Changes to a minibinder against a KANL3/Tex30 hydrolase-like protein

The target is a KANL3/Tex30 alpha/beta hydrolase-like domain-containing protein.

Target sequence: MREGQRSGIDAGQQAQESPAPALLWDRPTGASQATLILAHGAGAPMDSDFMNLMAEKLAARGLTVVRFEFDYMAARRQDGKKRPPNPQAKLLDCWRAVYAAVRHQVTGPLAIGGKSMGGRMASLLADELDADGLVCLGYPFHAIGKADKPRTAHLADLKTPTLIVQGERDAMGDRHTVAGYQLSAAIELCWLTAGDHDLKPLKVSGYSHEQHLESAADAVAGFLREHAKKR

Starting minibinder: DRIRELIDLIRRLERQNRRRYDLGIQERIELAQDELKIHIAIRLRERYQARYGGEMSDDQIDFWVQMIIDNLHQYNLEDFVD

The two are predicted to dock like this:
Amino acid sequence: MREGQRSGIDAGQQAQESPAPALLWDRPTGASQATLILAHGAGAPMDSDFMNLMAEKLAARGLTVVRFEFDYMAARRQDGKKRPPNPQAKLLDCWRAVYAAVRHQVTGPLAIGGKSMGGRMASLLADELDADGLVCLGYPFHAIGKADKPRTAHLADLKTPTLIVQGERDAMGDRHTVAGYQLSAAIELCWLTAGDHDLKPLKVSGYSHEQHLESAADAVAGFLREHAKKR
Amino acid sequence: DRIRELIDLIRRLERQNRRRYDLGIQERIELAQDELKIHIAIRLRERYQARYGGEMSDDQIDFWVQMIIDNLHQYNLEDFVD
Repeated sequence: MREGQRSGIDAGQQAQESPAPALLWDRPTGASQATLILAHGAGAPMDSDFMNLMAEKLAARGLTVVRFEFDYMAARRQDGKKRPPNPQAKLLDCWRAVYAAVRHQVTGPLAIGGKSMGGRMASLLADELDADGLVCLGYPFHAIGKADKPRTAHLADLKTPTLIVQGERDAMGDRHTVAGYQLSAAIELCWLTAGDHDLKPLKVSGYSHEQHLESAADAVAGFLREHAKKR
Repeated sequence: DRIRELIDLIRRLERQNRRRYDLGIQERIELAQDELKIHIAIRLRERYQARYGGEMSDDQIDFWVQMIIDNLHQYNLEDFVD
């Protein structure tokens, strides 16, 4: 296994048939307080600017961060062809396999999560996997333009300690809309002022995107420190 | 056509902001982009339903809306559903 300091890709990328998901590890310089598996969203790879920045900021705060790619996204690396997401069942199977592989390699608290779609897939598995925490960055409560048809039924009964970091004007779940949902007491919401689905604020808000990503990293690290101690 | 109106508005305001940056114009751009995403999503669902009789999955809609937004100069929305 080739060891990068915080963003190396494991050798699983060369096989033609369903290769094992490549894992990208970012480790803190000091003791690791917890591990977070962080999935990408529908349209961007595990090493997008957003994902790289978040992994770096979380590692700087004492977390081990593990990234992977769903099959449809990994296939893009082979031929450059942009594909829509795999069917949900396949996304969930990939998540289960990654969780098992990382659980085998890591002692101590192991949380799961992701950006947008990746986080929503994790939310469907968190209780099943008995994850130590769930972290979602920009949760897609409903599809764009379908605020009247939320995808929140499983969130009402979720038992896994959960943090959702959400922009106030997120088109897939703004603050006003989400306030009306029935969400489990296990779910904490961290609202980022004037933020969109990428946690990016309106320029007139006085916040920068970088400041919001810092706030997200603070919230995630604080949340996992609190809940990793409660066993 | 509200989609066309929003695209034209955004492009005009972006040209204006490149000449002389203004936060009020920037806010108008950002809010227009938010509105545009919603109309694109509605149009995609309507075109797909009319063409195929079923619904796109929500993950597919979200993916394609972002692809269209990222590449506005390359896509004709009417062609997308074909």

All structures and binding changes described here are computed predictions, not experimental observations.

The first variant is Leu44Ala, and its predicted affinity for the target is higher than that of the starting design. Position 44 lies in the binder's second helix, and neither side chain keeps a steady contact with the target. The binder does shift: its Gln26 moves from target Lys203 to Val204, its Glu30 replaces its Leu23 against Lys203, and its Asp62 takes over from its Asp58 at target Ala143. The smaller side chain may help indirectly, by letting the helices settle differently. Leu44Ala becomes the baseline.

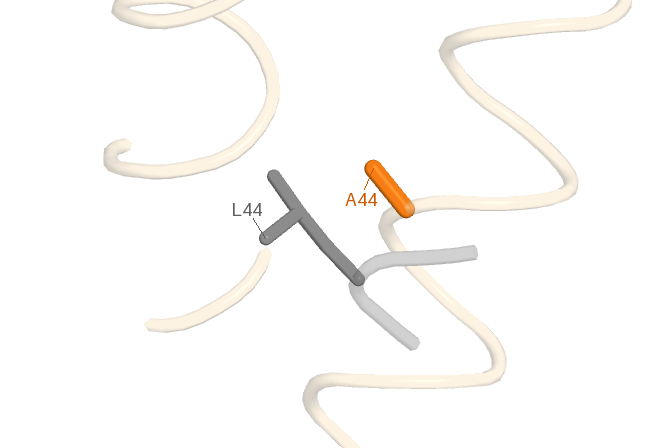
Binder change Leu44Ala, with the old side chain gray and the new one orange; target residues, blue in close-ups, are too distant to appear here. Each close-up shows one of several predicted models, with close polar atoms joined by dashes; a bond that most other predictions lack is treated as absent in the text.

The Arg28Gln variant is predicted to bind about as well as the baseline. This second-helix position has no lasting target contact before or after, which may be why its charge is dispensable. Binder Trp64 loses touch with target Lys82 at no apparent cost. The baseline stays as it is.

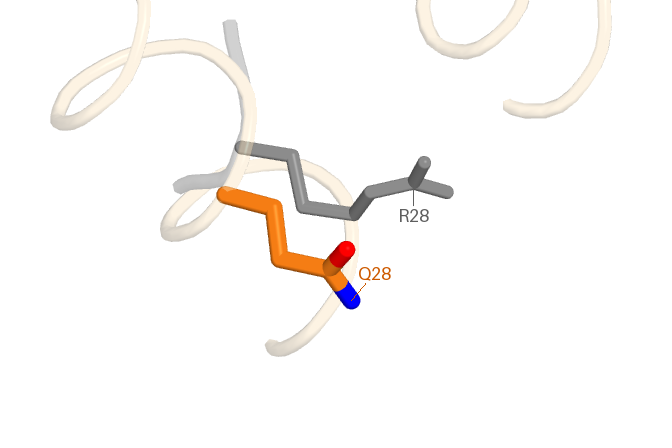
Binder change Arg28Gln, with no target residue near enough to draw.

As a variant of the baseline, Gln26Leu is a far weaker binder in the model. The glutamine, on the second helix, rests against target Val204. Leucine might seem a natural partner for valine, but it finds no steady contact, and binder Asp62 and Trp64 also leave target Ala143 and Lys82. Perhaps the branched leucine lacks glutamine's reach. Gln26 stays.

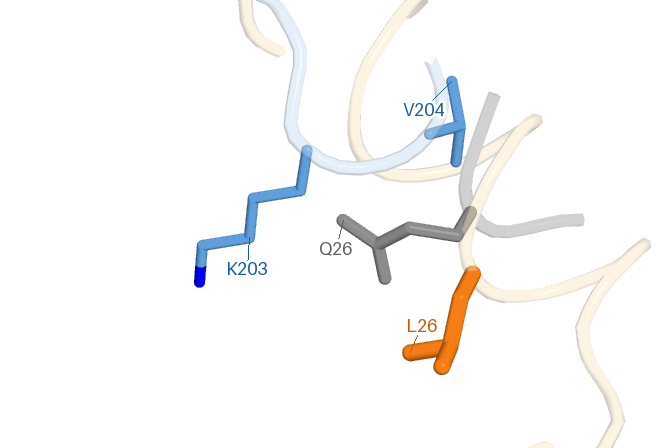
Binder change Gln26Leu beside target Lys203 and Val204.

With Ile25Arg, the predicted grip on the target neither tightens nor loosens. Although it is next to binder Gln26, position 25 does not engage the target with either side chain. That probably explains why a swap from hydrophobic to charged goes unnoticed. The change is not kept.

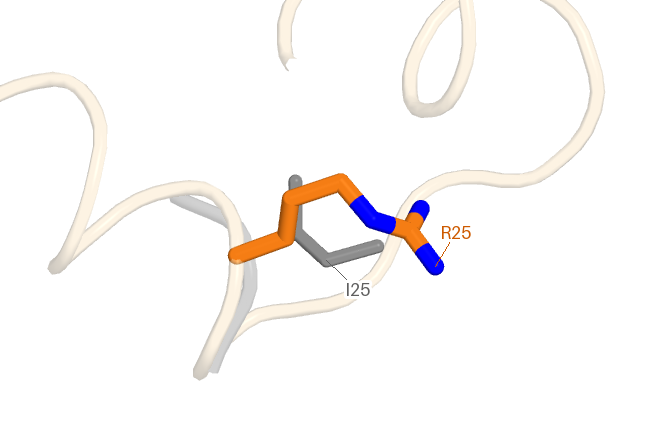
Binder change Ile25Arg, with no target residue within drawing range.

The Asp34Glu variant's computed affinity is far lower than the baseline's. Binder Asp34, in the second helix, forms a salt bridge with Arg169 on a target loop. Glutamate has the same charge but only grazes that arginine, suggesting that an extra methylene puts the carboxylate in the wrong place. New contacts from binder Ile38 and Ile42 to target Ile144 and Gly145 do not compensate, and the change is dropped.

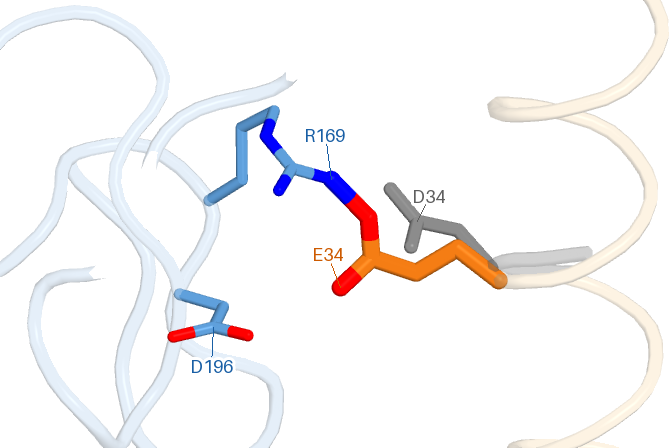
Binder change Asp34Glu with target Arg169 and Asp196.

The Asp34Ala variant is expected to bind far less avidly than the baseline. Alanine is short and uncharged, so it hardly reaches target Arg169 and the salt bridge disappears. Taken with the glutamate result, this suggests that the site needs both a negative charge and the right length. Asp34 remains.

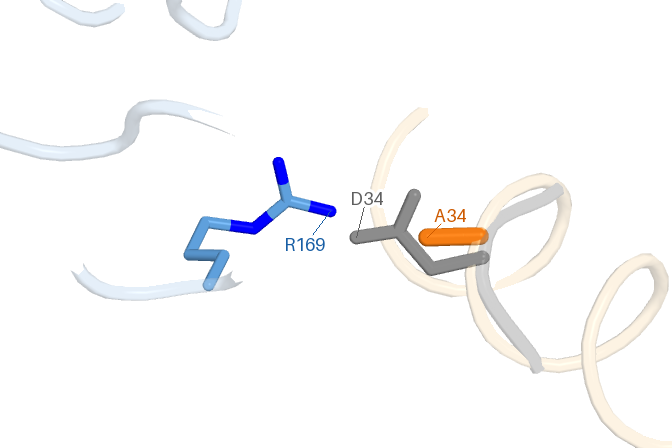
Binder change Asp34Ala with target Arg169.

Made on the baseline, Glu27Asp gives a weaker predicted binder. The second-helix glutamate lies against target Val204, while aspartate touches Leu202, Lys203 and Val204 and hydrogen-bonds to the backbone of Lys203 and Val204. Its neighbors rearrange, though. Binder Glu30 gains a salt bridge to target Lys203 but loses its backbone hydrogen bond there and its contact with Leu202, and binder Gln26 leaves Val204. The new bonds appear to displace a more favorable arrangement, so Glu27 stays.

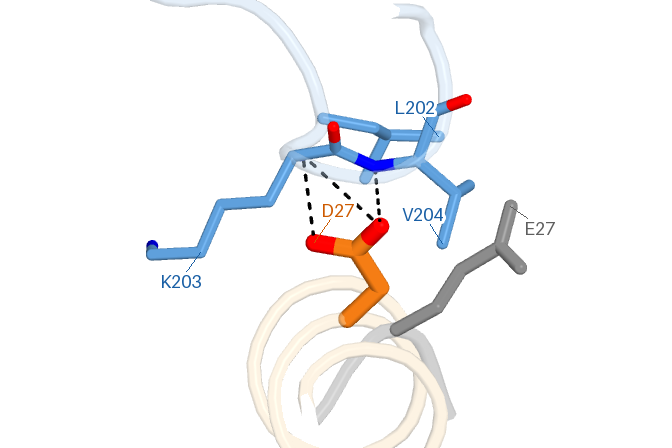
Binder change Glu27Asp with target Leu202, Lys203 and Val204, the old binder overlaid on the new pose.

The modelled grip of the Glu30Met/Asp34Gln variant loosens sharply. Both changes remove a carboxylate from the second helix. Methionine loses the hydrogen bond to the backbone of target Lys203 and only brushes Leu202 and Lys203. Glutamine cannot form the salt bridge and just skims target Arg169 and Ala171. The earlier changes at binder position 34 suggest that losing this bridge could be enough, but the methionine's share cannot be separated out. Neither is kept.

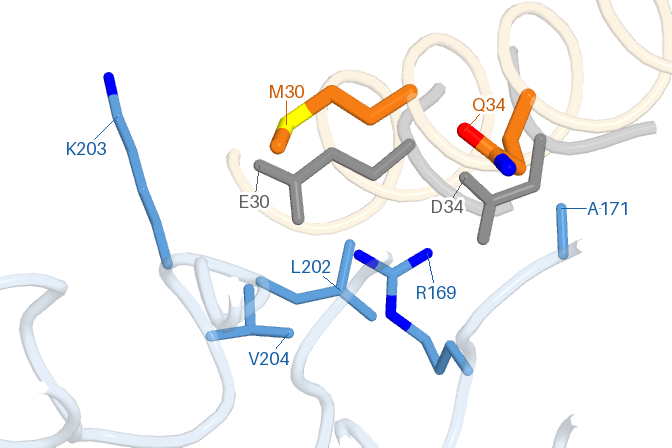
Binder changes Glu30Met/Asp34Gln with target Arg169, Ala171, Leu202, Lys203 and Val204.

For Phe63Tyr, predicted affinity is about the same as the baseline's. Binder Phe63, in the third helix, sits against target loop residues Ala42, Arg83, Pro84 and Pro85. Tyrosine keeps these contacts and adds a hydrogen bond to the Arg83 backbone. Meanwhile, binder Gln60 and Met67 come away from target Pro84 and Lys82, which may cancel the gain. The baseline is unchanged.

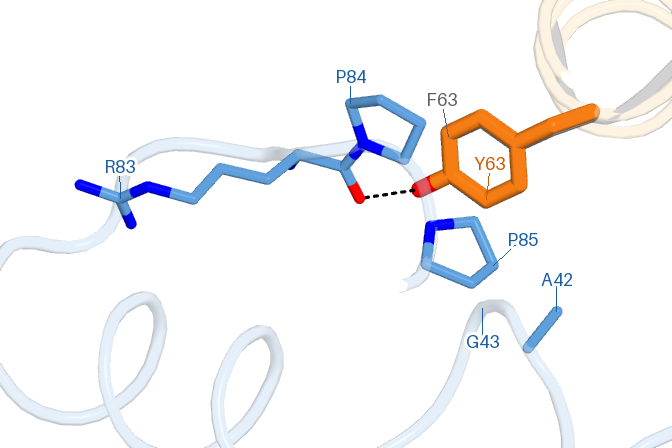
Binder change Phe63Tyr among target Ala42, Gly43, Arg83, Pro84 and Pro85.

The Glu27Pro/Glu30Ala variant is predicted to bind much less avidly than the baseline. Proline still meets target Val204, but alanine loses the hydrogen bond to the Lys203 backbone and has only glancing contact with target Arg169 and Leu202. The binder shifts, and its Asp62 loses a salt bridge with target Lys146. Proline could be distorting the second helix, the lost hydrogen bond could be responsible, or both. The pair is discarded.

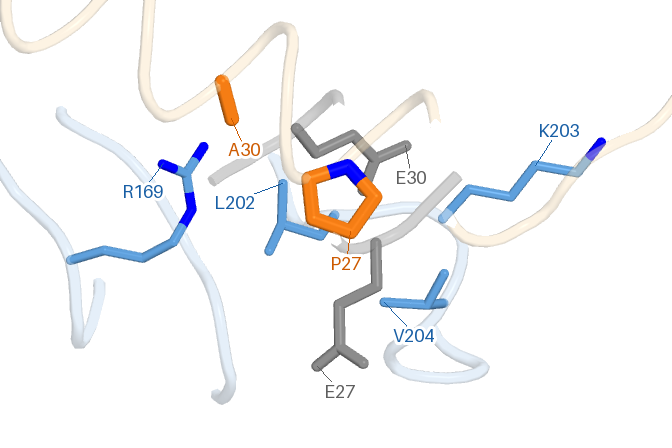
Binder changes Glu27Pro/Glu30Ala with target Arg169, Leu202, Lys203 and Val204.

As a variant of the baseline, Met67Phe is modelled as an about equally effective binder. Either side chain at this third-helix position leans on target Lys82, and binder Ile42 picks up a contact with target Gly145. The ring seems to offer the lysine nothing that methionine's nonpolar surface does not already supply. Met67 stays.

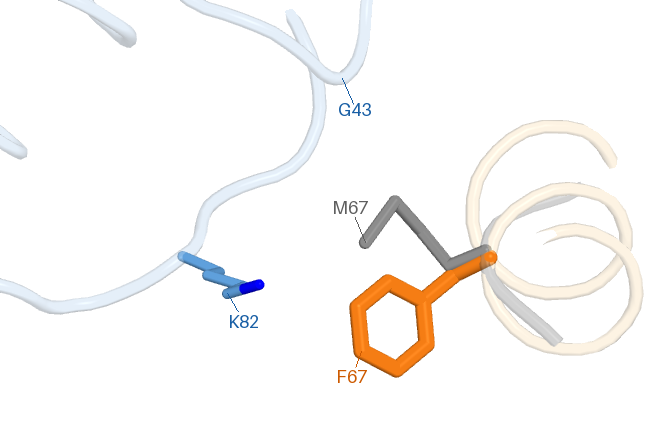
Binder change Met67Phe near target Gly43 and Lys82.

The predicted grip of the Arg28Gln/Phe63Asn variant tightens relative to the baseline. Binder position 28 still has no steady target contact. At position 63, the small, polar asparagine gives up the ring's contacts with target Ala42, Arg83 and Pro84, keeps Pro85 and reaches Met117 in a target helix. The binder resettles, bringing its Leu23 and Gln26 against target Lys203 and its Leu31 against Leu202.

Since Arg28Gln alone makes no apparent difference on the same baseline, Phe63Asn is the likelier cause, although the two could cooperate. A plausible reading is that removing the ring allows a fit that neither phenylalanine nor tyrosine permits. Both changes join Leu44Ala in the new baseline.

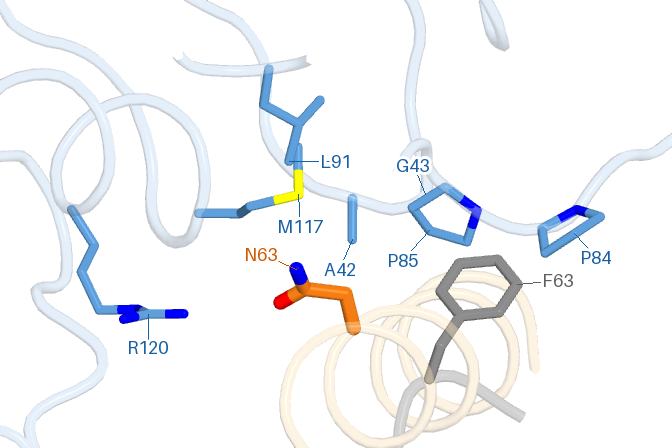
Binder change Phe63Asn with target Ala42, Gly43, Pro84, Pro85, Leu91, Met117 and Arg120.

The Glu30Gln variant's computed affinity roughly matches that of this new baseline. Glutamine keeps the contact with target Leu202 and the hydrogen bond to the Lys203 backbone, and also bonds to the backbone of Pro201. Binder Asp34 ends up near the like-charged target Asp196, a possible offset. Unlike the methionine and alanine in the earlier pairs, glutamine preserves hydrogen bonding, which seems to matter more here than charge. The change is not carried forward.

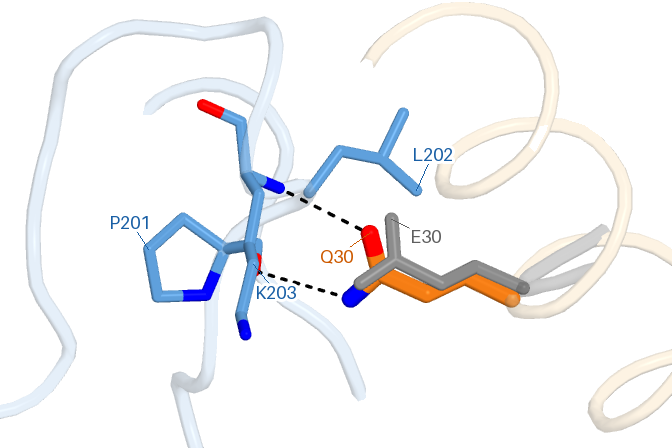
Binder change Glu30Gln with target Pro201, Leu202 and Lys203.

The Ile38Val variant is expected to bind about as well as the baseline. Both side chains reach from the second helix to Ile144 on a target loop. This hydrophobic contact apparently tolerates the loss of a methyl group, and the baseline keeps Ile38.

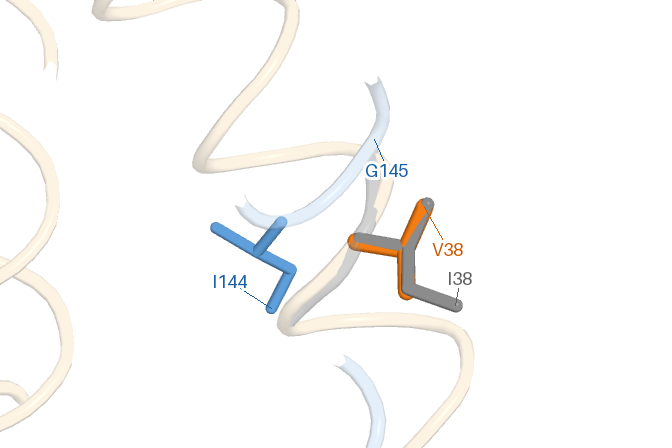
Binder change Ile38Val beside target Ile144 and Gly145.

Introduced into the baseline, Ile69Leu gives a similarly effective predicted binder. Position 69 meets target Ile144 from the third helix, and leucine maintains that contact, although binder Ile42 slips away from target Gly145. The exact branching seems unimportant between these equally sized hydrophobic residues. Ile69 stays.

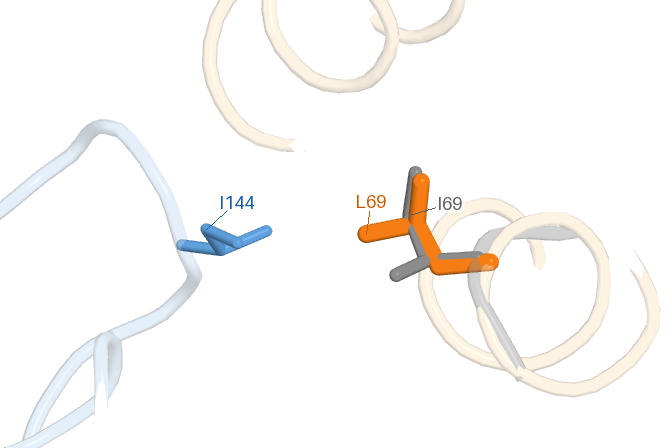
Binder change Ile69Leu beside target Ile144.

With Arg45Trp/Asn71Tyr, the modelled grip loosens greatly. Binder Arg45, in the second helix, hydrogen-bonds to the backbone of target Ile144 and lies along Lys146 despite their like charges. Binder Asn71, in the third helix, hydrogen-bonds to the backbone of target Gly43. Neither aromatic replacement holds a steady contact, and the binder shifts, taking its Leu23 and Gln26 off target Lys203. Lost hydrogen bonds and added bulk are both plausible causes, and neither change can be singled out. The pair is dropped.

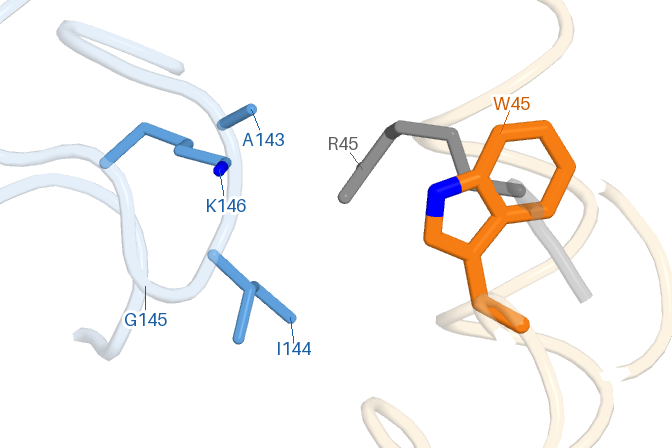
Binder change Arg45Trp with target Ala143, Ile144, Gly145 and Lys146.

The best design overall is Arg28Gln/Leu44Ala/Phe63Asn. It is predicted to bind far better than the starting design, and its interface is modelled with confidence.

Final sequence: DRIRELIDLIRRLERQNRRRYDLGIQEQIELAQDELKIHIAIRARERYQARYGGEMSDDQIDNWVQMIIDNLHQYNLEDFVD

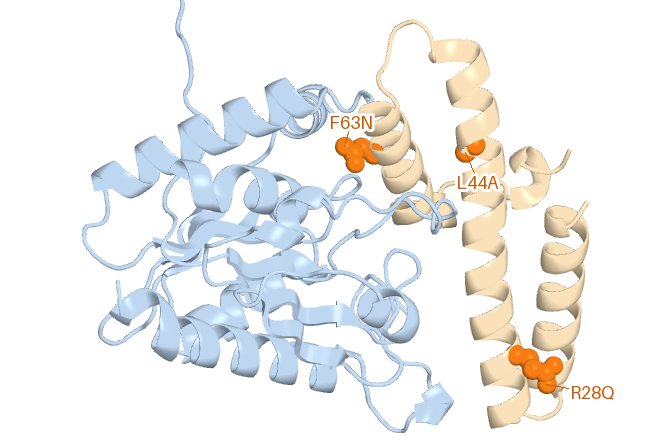
The final complex, with the target pale blue, the binder pale orange, and the Arg28Gln, Leu44Ala and Phe63Asn side chains as orange spheres.

On the binder's second helix, the predictions favor precisely sized polar side chains: aspartate at 34 for target Arg169, glutamate or glutamine at 30 for the backbone of target Lys203, and Gln26 and Glu27 against target Lys203 and Val204. Target Ile144 is met by aliphatic residues at binder positions 38 and 69, where conservative swaps are tolerated, and by a hydrogen bond from binder Arg45. Away from direct contact, alanine is favored over leucine at binder position 44, while 25 and 28 tolerate the changes tried.

On the third helix, the predictions appear to favor asparagine over an aromatic ring at 63, beside target Pro85 and Met117. The final model also pairs binder Asp59 with target Arg120 and Arg151, binder Asp62 with target Lys146, and binder Asp70 and Asn71 with the backbone of target Gly43, though no variant tests these individually. In the binder, the predictions argue against replacing Asp34, shortening Glu27 or putting leucine at 26. They also disfavor the combinations that trade hydrogen bonds to the target's backbone, from binder positions 30, 45 and 71, for nonpolar or aromatic side chains.